Scientist: The target is a DUF3606 domain-containing protein: MAKLTEKKRDSMADSKFGLPEEHKYPMPDASHARNAKARASQQEEKGNLSASDKAKIDRKADRILNK

The starting nanobody, numbered sequentially along its chain, is: QVQLQESGGGLVQAGGSLRLSCTTSGFPGRVRLLSWFRQAPGEEREFVGAILARRGRTDYADSVKGRFTISRDNAKNTFYLQMNSLKTEDTAVYYCAKARDSDGIREVSGAAYWGQGTQVTVSS

Structure prediction before any mutation:
């Protein structure tokens, strides 16, 4: 998986992060949106991510994926 | 060229107060996550506290809770560490650091950028 540079991440708009206040779940494109959904599901299953935050991430990802 | 620059360190009596500043420059966007660390002579760099995002959520090491407060001034691209009720144990070089994300705010390895440090010396 190609990682985003810190420079790229620092220049991205809040709307491109699933959790912008945490600077987590970047979604600059469809590939990253799919990865963000998979990671969010894994983190909720581990108890590390709330259902509410997972829903936020999924909603933003689905908009990028045209669902 | 990205830079973090600490200032405001100095000598202060135990029980006193000091405010440190961390000025950010050269970043392509806003700095959203800012951590403070400190290092006493002969010791490893340790987490002090952090501020996250625009709402000013904060996280502090147990040793400084209730005494230290982190704030920001977006117009000046500056973060502050207000240190009250200082103890001799607070003597250290203080560093500001920009974390990659909220998972890394407490960890030296989670920092993407570091300042040069400012000395704080608390005398008894």
């Amino acid at each position: 998986m190609a990682k985003l540079t810190e420079k790229k991440r620092d220049s991205m708009a809040d709307s491109k992060f699933g959790l912008p206040e945490e600077h987590k779940y970047p979604m600059p494109d469809a590939s990253h949106a799919r990865n963000a959904k998979a990671r969010a599901s894994q983190q909720e299953e581990k108890g590390n991510l709330s259902a509410s935050d997972k829903a936020k991430i999924d909603r933003k990802a689905d908009r990028i994926l045209n669902k | 060229q990205v830079q973090l620059q600490e200032s405001g360190g100095g000598l202060v009596q135990a029980g006193g107060s000091l405010r440190l500043s961390c000025t950010t420059s050269g970043f392509p966007g806003r700095v959203r996550l800012l951590s403070w660390f400190r290092q006493a002579p002969g010791e490893e760099r340790e987490f002090v506290g952090a501020i996250l995002a625009r709402r000013g959520r904060t996280d502090y090491a147990d040793s400084v809770k209730g005494r230290f407060t982190i704030s920001r001034d977006n117009a000046k691209n500056t973060f502050y560490l207000q240190m009250n009720s200082l103890k001799t144990e607070d003597t250290a070089v203080y560093y500001c650091a920009k974390a990659r994300d909220s998972d890394g705010i407490r960890e030296v390895s989670g920092a993407a950028y570091w300042g040069q440090g400012t000395q704080v010396t608390v005398s008894s």

Colleague: All structures and outcomes here are computed predictions, not measurements, and real binding may differ.

Scientist: The first trial makes Arg54Asn and Lys98Asn in the binder. Arg54 in CDR2 has no steady partner, while Lys98 in CDR3 forms salt bridges with target Glu6 and Asp10. Do these substitutions damage binding?

Colleague: They do; predicted binding suffers, so the start remains the parent. The variant cannot be placed confidently. Losing lysine's charge beside two acidic residues is a plausible cause, though neither substitution is isolated.

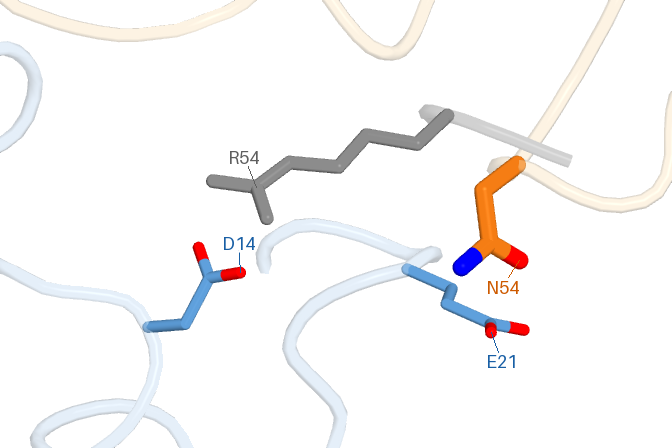
Arg54Asn is shown near target Asp14 and Glu21, with the old side chain gray, the new one orange and target residues blue. The close-ups each come from a single predicted structure, whose polar contacts are dashed; only those that persist from model to model count as bonds in the text.

Scientist: Next come Pro28Met and Asp103Leu. Pro28 in CDR1 rests against target Asp10, and Asp103 forms a salt bridge with target Lys24. Is this likely to hurt?

Colleague: Yes, it is predicted to, and the parent stays. No reliable pose emerges, but leucine cannot pair with lysine's charge, which may contribute.

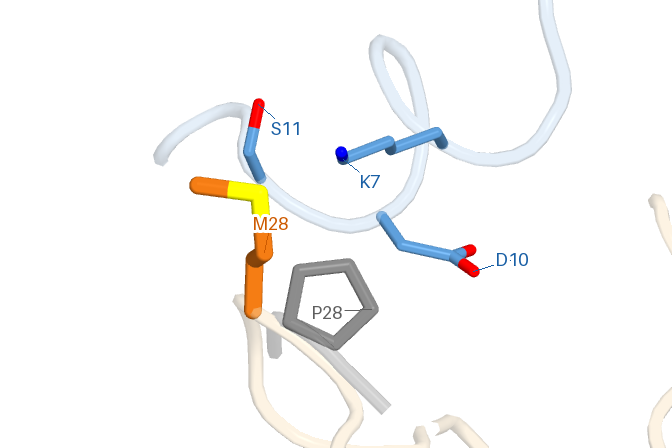
Pro28Met is shown near target Lys7, Asp10 and Ser11.

Scientist: With Lys98Phe and Ser102Asn, we replace the lysine bridging target Glu6 and Asp10, and a serine that hydrogen-bonds to target Glu22 through both backbone and side chain. Does this retain less affinity than the parent?

Colleague: Yes, predicted affinity is lower, so both are dropped. The binding geometry is uncertain; I suspect the lost charge, a poorer fit at target Glu22, or both.

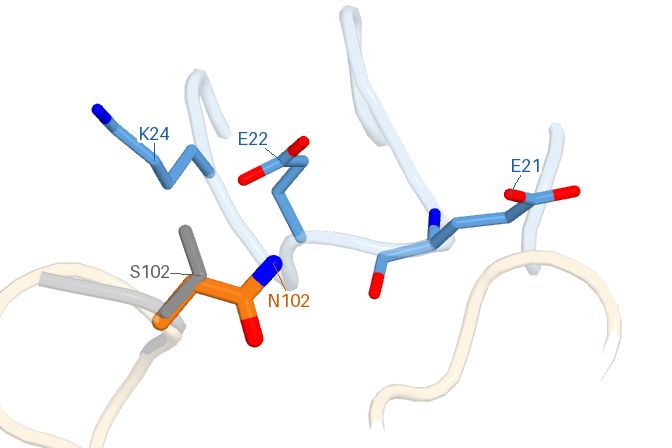
Ser102Asn is overlaid on the parent's pose, near target Glu21, Glu22 and Lys24.

Scientist: What about Phe27Arg and Arg54Tyr? Phe27 only grazes target Asp10, and Arg54 has no lasting contact. Is binding preserved?

Colleague: Preserved and improved in the prediction, making this the parent. Arg27 finds no steady partner, but Tyr54 lies against target Asp14, Pro20 and Glu21. Binder Leu33 now meets target His23, and binder Arg57 bridges to target Glu21, while binder Pro28 leaves target Asp10. The ring's packing may help, as may moving a positive charge to position 27.

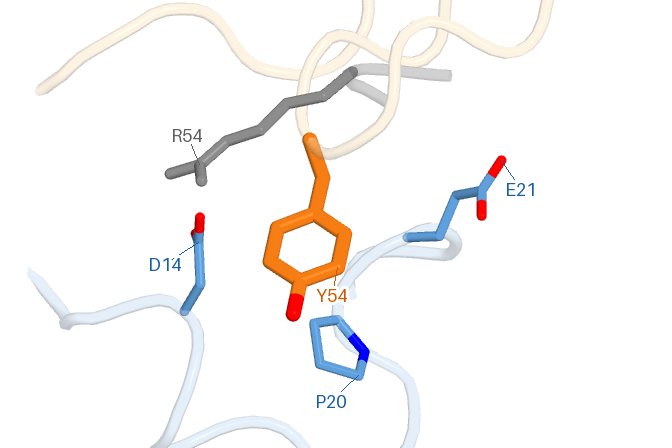
Arg54Tyr is shown with target Asp14, Pro20 and Glu21.

Scientist: Take Arg57Tyr and Ser102Trp. Arg57 pairs with target Glu21 and Glu22, and Ser102 hydrogen-bonds to that same Glu22. Should I prioritize this variant?

Colleague: No, keep the parent; predicted binding falls sharply. There is no dependable pose, but removing a charge and adding bulk around these glutamates could both be costly.

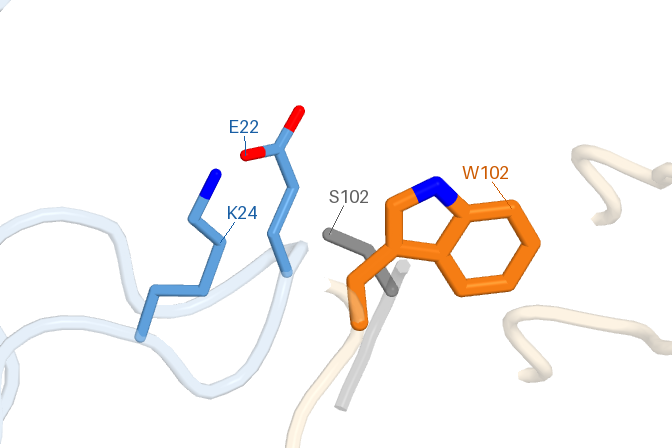
Ser102Trp is shown near target Glu22 and Lys24.

Scientist: Leu52Asn and Tyr54Gly replace a leucine touching target Glu21 and the ring lying against target Asp14, Pro20 and Glu21. Is affinity lost or gained?

Colleague: It gains predicted affinity and becomes the parent. Asn52 hydrogen-bonds to the backbone of target Glu21, which Gly54 scarcely reaches. Binder Arg55 gains salt bridges to target Glu22 and Asp53, although binder Arg32 loses target Met12 and His23, and binder Leu33 also leaves His23. The new polar contacts may outweigh the lost packing, with glycine perhaps letting the loop adjust.

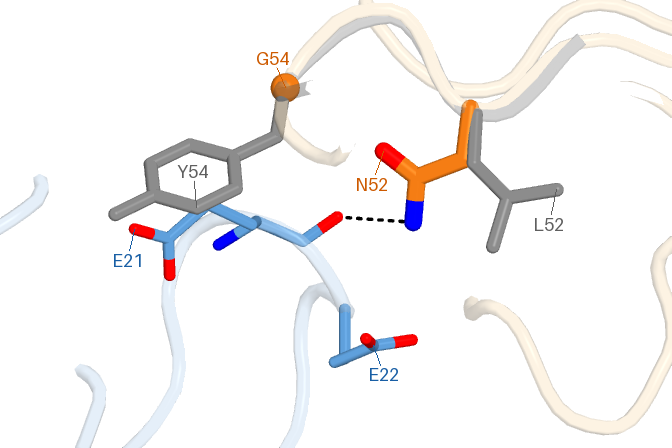
Tyr54Gly and Leu52Asn are shown near target Glu21 and Glu22, with the old binder overlaid on the new pose.

Scientist: Now Arg55Tyr and Tyr113Phe. Arg55 touches target Glu21 and bridges to Glu22 and Asp53; Tyr113 hydrogen-bonds to target Asp10. Does this damage binding?

Colleague: It does, severely in the prediction, so neither is kept. Tyr55 hydrogen-bonds to target Glu22 but makes no salt bridges, and Phe113 touches target Glu6 instead of Asp10. These acidic partners probably favor the charge and hydroxyl that were removed.

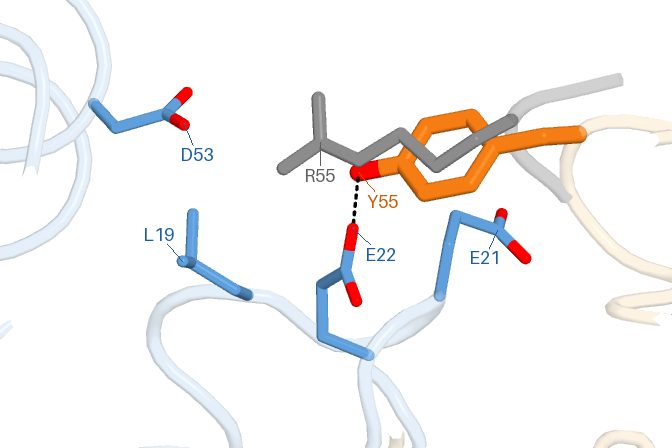
Arg55Tyr is shown with target Leu19, Glu21, Glu22 and Asp53.

Scientist: Consider Arg30Tyr and Arg32Gln. Arg30 hydrogen-bonds to the backbone of target Asp10; Arg32 bonds to the backbone of target Pro20 and pairs with Asp14. Is the interaction likely to suffer?

Colleague: Yes, it is expected to weaken greatly, and the parent stands. Tyr30 merely brushes target Met12 and Asp14, and Gln32 brushes target Asp14 and Glu21. Binder Lys98 also loses its bridge to target Asp10. Removing two positive charges facing an acidic surface may explain this.

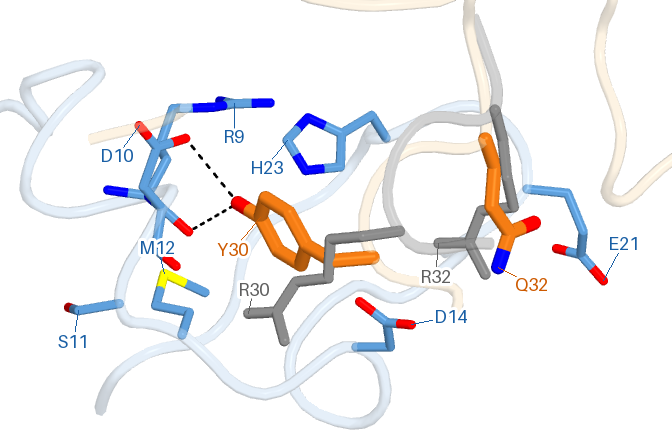
Arg30Tyr and Arg32Gln are shown with target residues including Asp10, Met12, Asp14 and Glu21.

Scientist: Then Arg32Phe and Gly54Arg. Arg32 holds target Asp14 and Pro20, while Gly54 just grazes target Glu21. Does this variant retain less affinity?

Colleague: No, it is predicted to hold more, and becomes the parent. Phe32 sits against target Glu21 and His23, while Arg54 bridges to target Asp14 and touches Glu21. Binder Arg55 gives up its bridge to target Asp53. Arg54, without a steady partner at the start, seems to take over the charge pairing and free position 32 for packing.

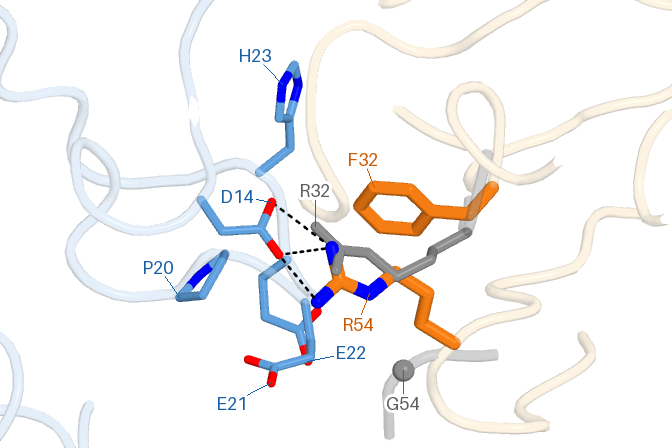
Arg32Phe and Gly54Arg are shown with target Asp14, Pro20, Glu21, Glu22 and His23.

Scientist: Phe32Tyr and Arg54Gly alter that ring against target Glu21 and His23, and that bridge to target Asp14. Is binding preserved?

Colleague: No, predicted binding is reduced, so the parent stays. Tyr32 hydrogen-bonds to target Asp14 and touches Pro20 and Glu21, while Gly54 makes little contact. A neutral hydrogen bond may not make up for the salt bridge and the packing against target His23.

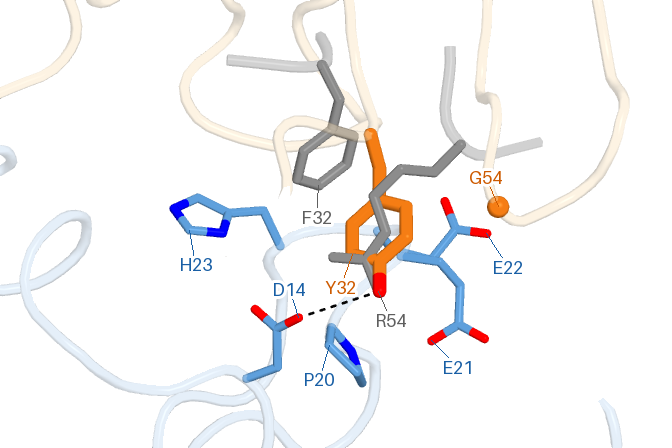
Phe32Tyr and Arg54Gly are shown with target Asp14, Pro20, Glu21, Glu22 and His23.

Scientist: Should I prioritize Arg57His with Asp101Trp? Arg57 pairs with target Glu22, and Asp101 lies against target His23 and Lys24.

Colleague: No, set it aside; modelled binding falls steeply. Trp101 keeps those neighbors and adds target Arg9, but His57 has no steady contact, and binder Arg100 loses its bridge to target Glu6. Extra packing apparently cannot replace these charge pairs.

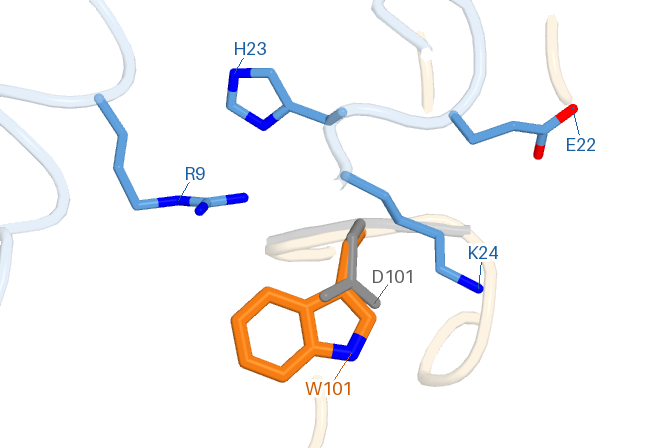
Asp101Trp is shown with target Arg9, Glu22, His23 and Lys24.

Scientist: Next are Arg54Lys and Asp103Tyr. Arg54 bridges to target Asp14, and Asp103 to target Lys24. Does this lose or gain affinity?

Colleague: It loses much predicted affinity and is discarded. Without a trustworthy pose the cause is uncertain. Tyrosine removes the negative charge facing target Lys24, and lysine, though positive, may not match arginine's reach and hydrogen bonding.

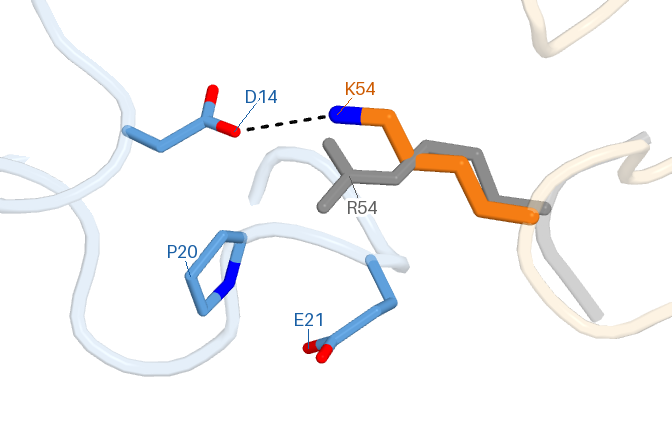
Arg54Lys is shown near target Asp14, Pro20 and Glu21.

Scientist: And Arg54Lys with Ser102Arg, changing the partners of target Asp14 and Glu22 respectively? Does that damage binding?

Colleague: It does; predicted binding suffers badly, and the parent remains. No pose is convincing here either. Arginine might be too large at 102 despite its complementary charge, but Arg54Lys, never tried alone, could also be responsible.

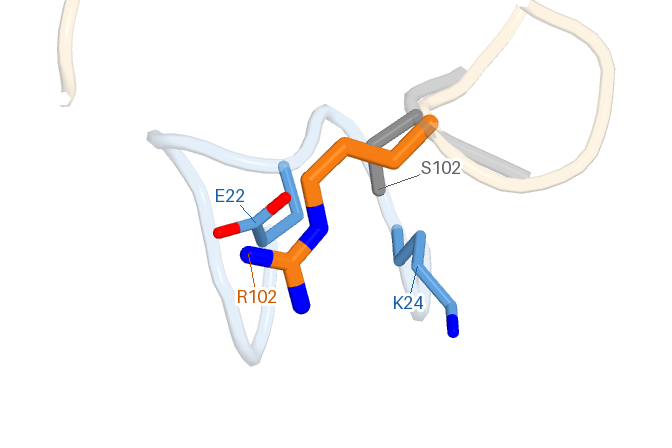
Ser102Arg is overlaid on the parent's pose, near target Glu22 and Lys24.

Scientist: Are Arg55Tyr and Asp101Asn likely to hurt? Arg55 touches target Glu21 and pairs with Glu22; Asp101 rests on target His23 and Lys24.

Colleague: Yes, a large loss is predicted, so neither carries forward. Asn101 keeps the same neighbors, while Tyr55 trades the salt bridge for a hydrogen bond. Both trials containing Arg55Tyr fare very poorly, suggesting that this charge matters, though neither isolates it.

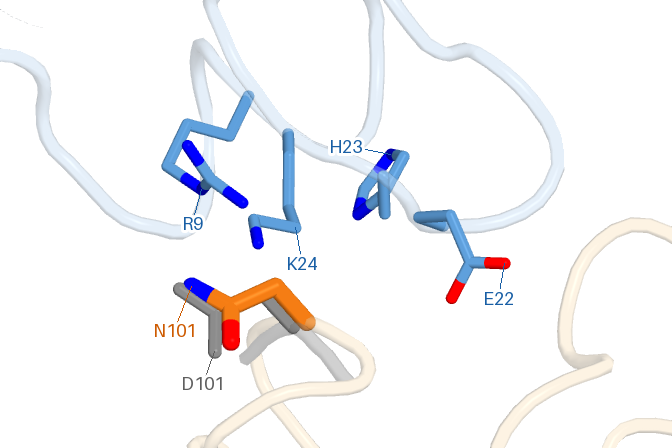
Asp101Asn is shown with target Arg9, Glu22, His23 and Lys24.

Scientist: Is binding preserved with Ser102Leu and Tyr113Val? Ser102 hydrogen-bonds to target Glu22, while Tyr113 touches target Glu6 and bonds to Asp10.

Colleague: No, computed binding is reduced, and the parent is kept. Leu102 retains the backbone bond but not the side-chain one, Val113 has no stable contact, and binder Arg57 loses its bridge to target Glu22. New bridges from binder Arg30 and Arg55 to target Asp14 and Glu21, respectively, seem insufficient to compensate.

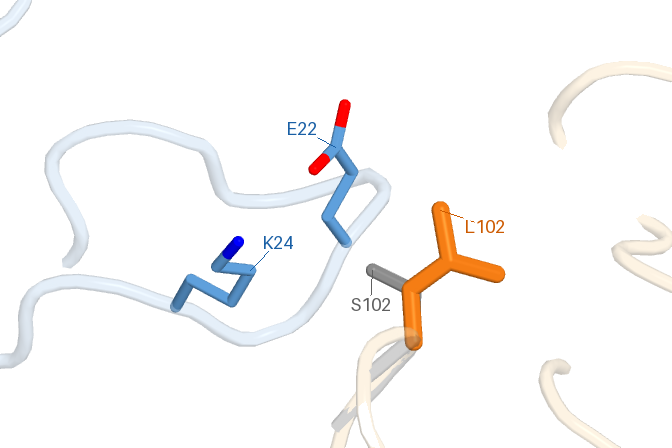
Ser102Leu is shown near target Glu22 and Lys24.

Scientist: Should I prioritize Asp101Ser with Ser102Ala? Asp101 contacts target His23 and Lys24, and Ser102 bonds to target Glu22.

Colleague: No, predicted binding falls, so the parent stays. Ser101 touches only target His23, and Ala102 keeps the backbone bond to target Glu22 but lacks serine's hydroxyl. Either loss could account for the decline.

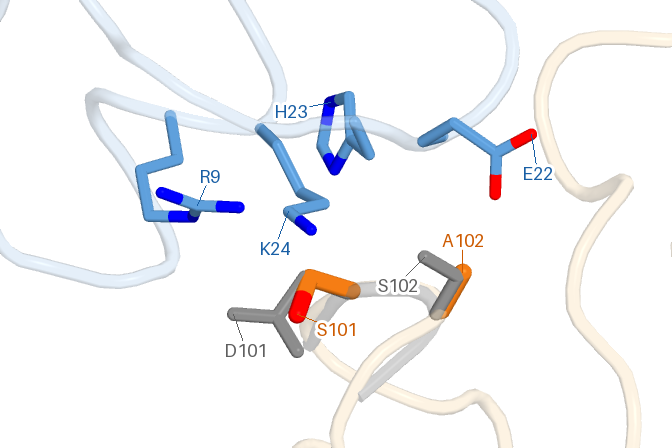
Asp101Ser and Ser102Ala are shown with target Arg9, Glu22, His23 and Lys24.

Scientist: Which design is best overall?

Colleague: The parent from the Arg32Phe and Gly54Arg trial. It differs from the start by Phe27Arg, Arg32Phe and Leu52Asn, with position 54 back at arginine. Its predicted binding is far better than the start's, with moderate confidence in the interface. Its sequence is: QVQLQESGGGLVQAGGSLRLSCTTSGRPGRVFLLSWFRQAPGEEREFVGAINARRGRTDYADSVKGRFTISRDNAKNTFYLQMNSLKTEDTAVYYCAKARDSDGIREVSGAAYWGQGTQVTVSS

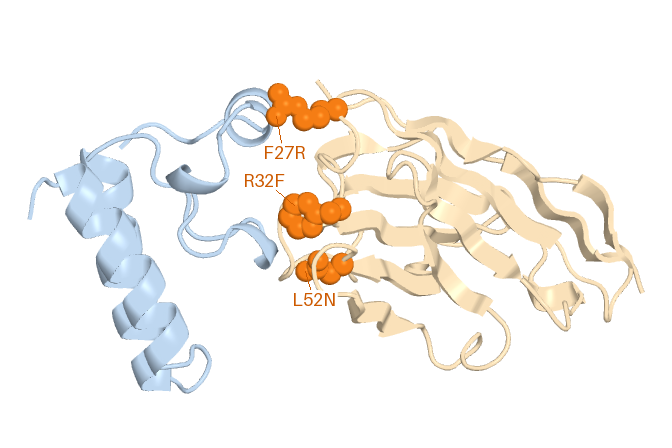
The final complex is shown with the target pale blue, the binder pale orange and side chains that differ from the start as orange spheres.

Scientist: What does this target want from a binder?

Colleague: The predictions favor positive side chains facing its acidic helical residues: binder Arg54 at target Asp14, Arg55 and Arg57 at target Glu22, Lys98 at target Asp10, and Arg100 at target Glu6. At the target's His23 and Lys24 loop, they favor binder Asp101 for packing and Asp103 for pairing with the lysine.

They also favor phenylalanine at binder position 32, when Arg54 covers target Asp14, and hydrogen bonds from Asn52 to the backbone of target Glu21, from small Ser102 to target Glu22, and from Tyr113 to target Asp10.

Because the substitutions come in pairs, each preference is an inference. The predictions argue against removing those hydroxyls, enlarging position 102, or trading a salt bridge for bulk when no other residue takes over the charge pairing.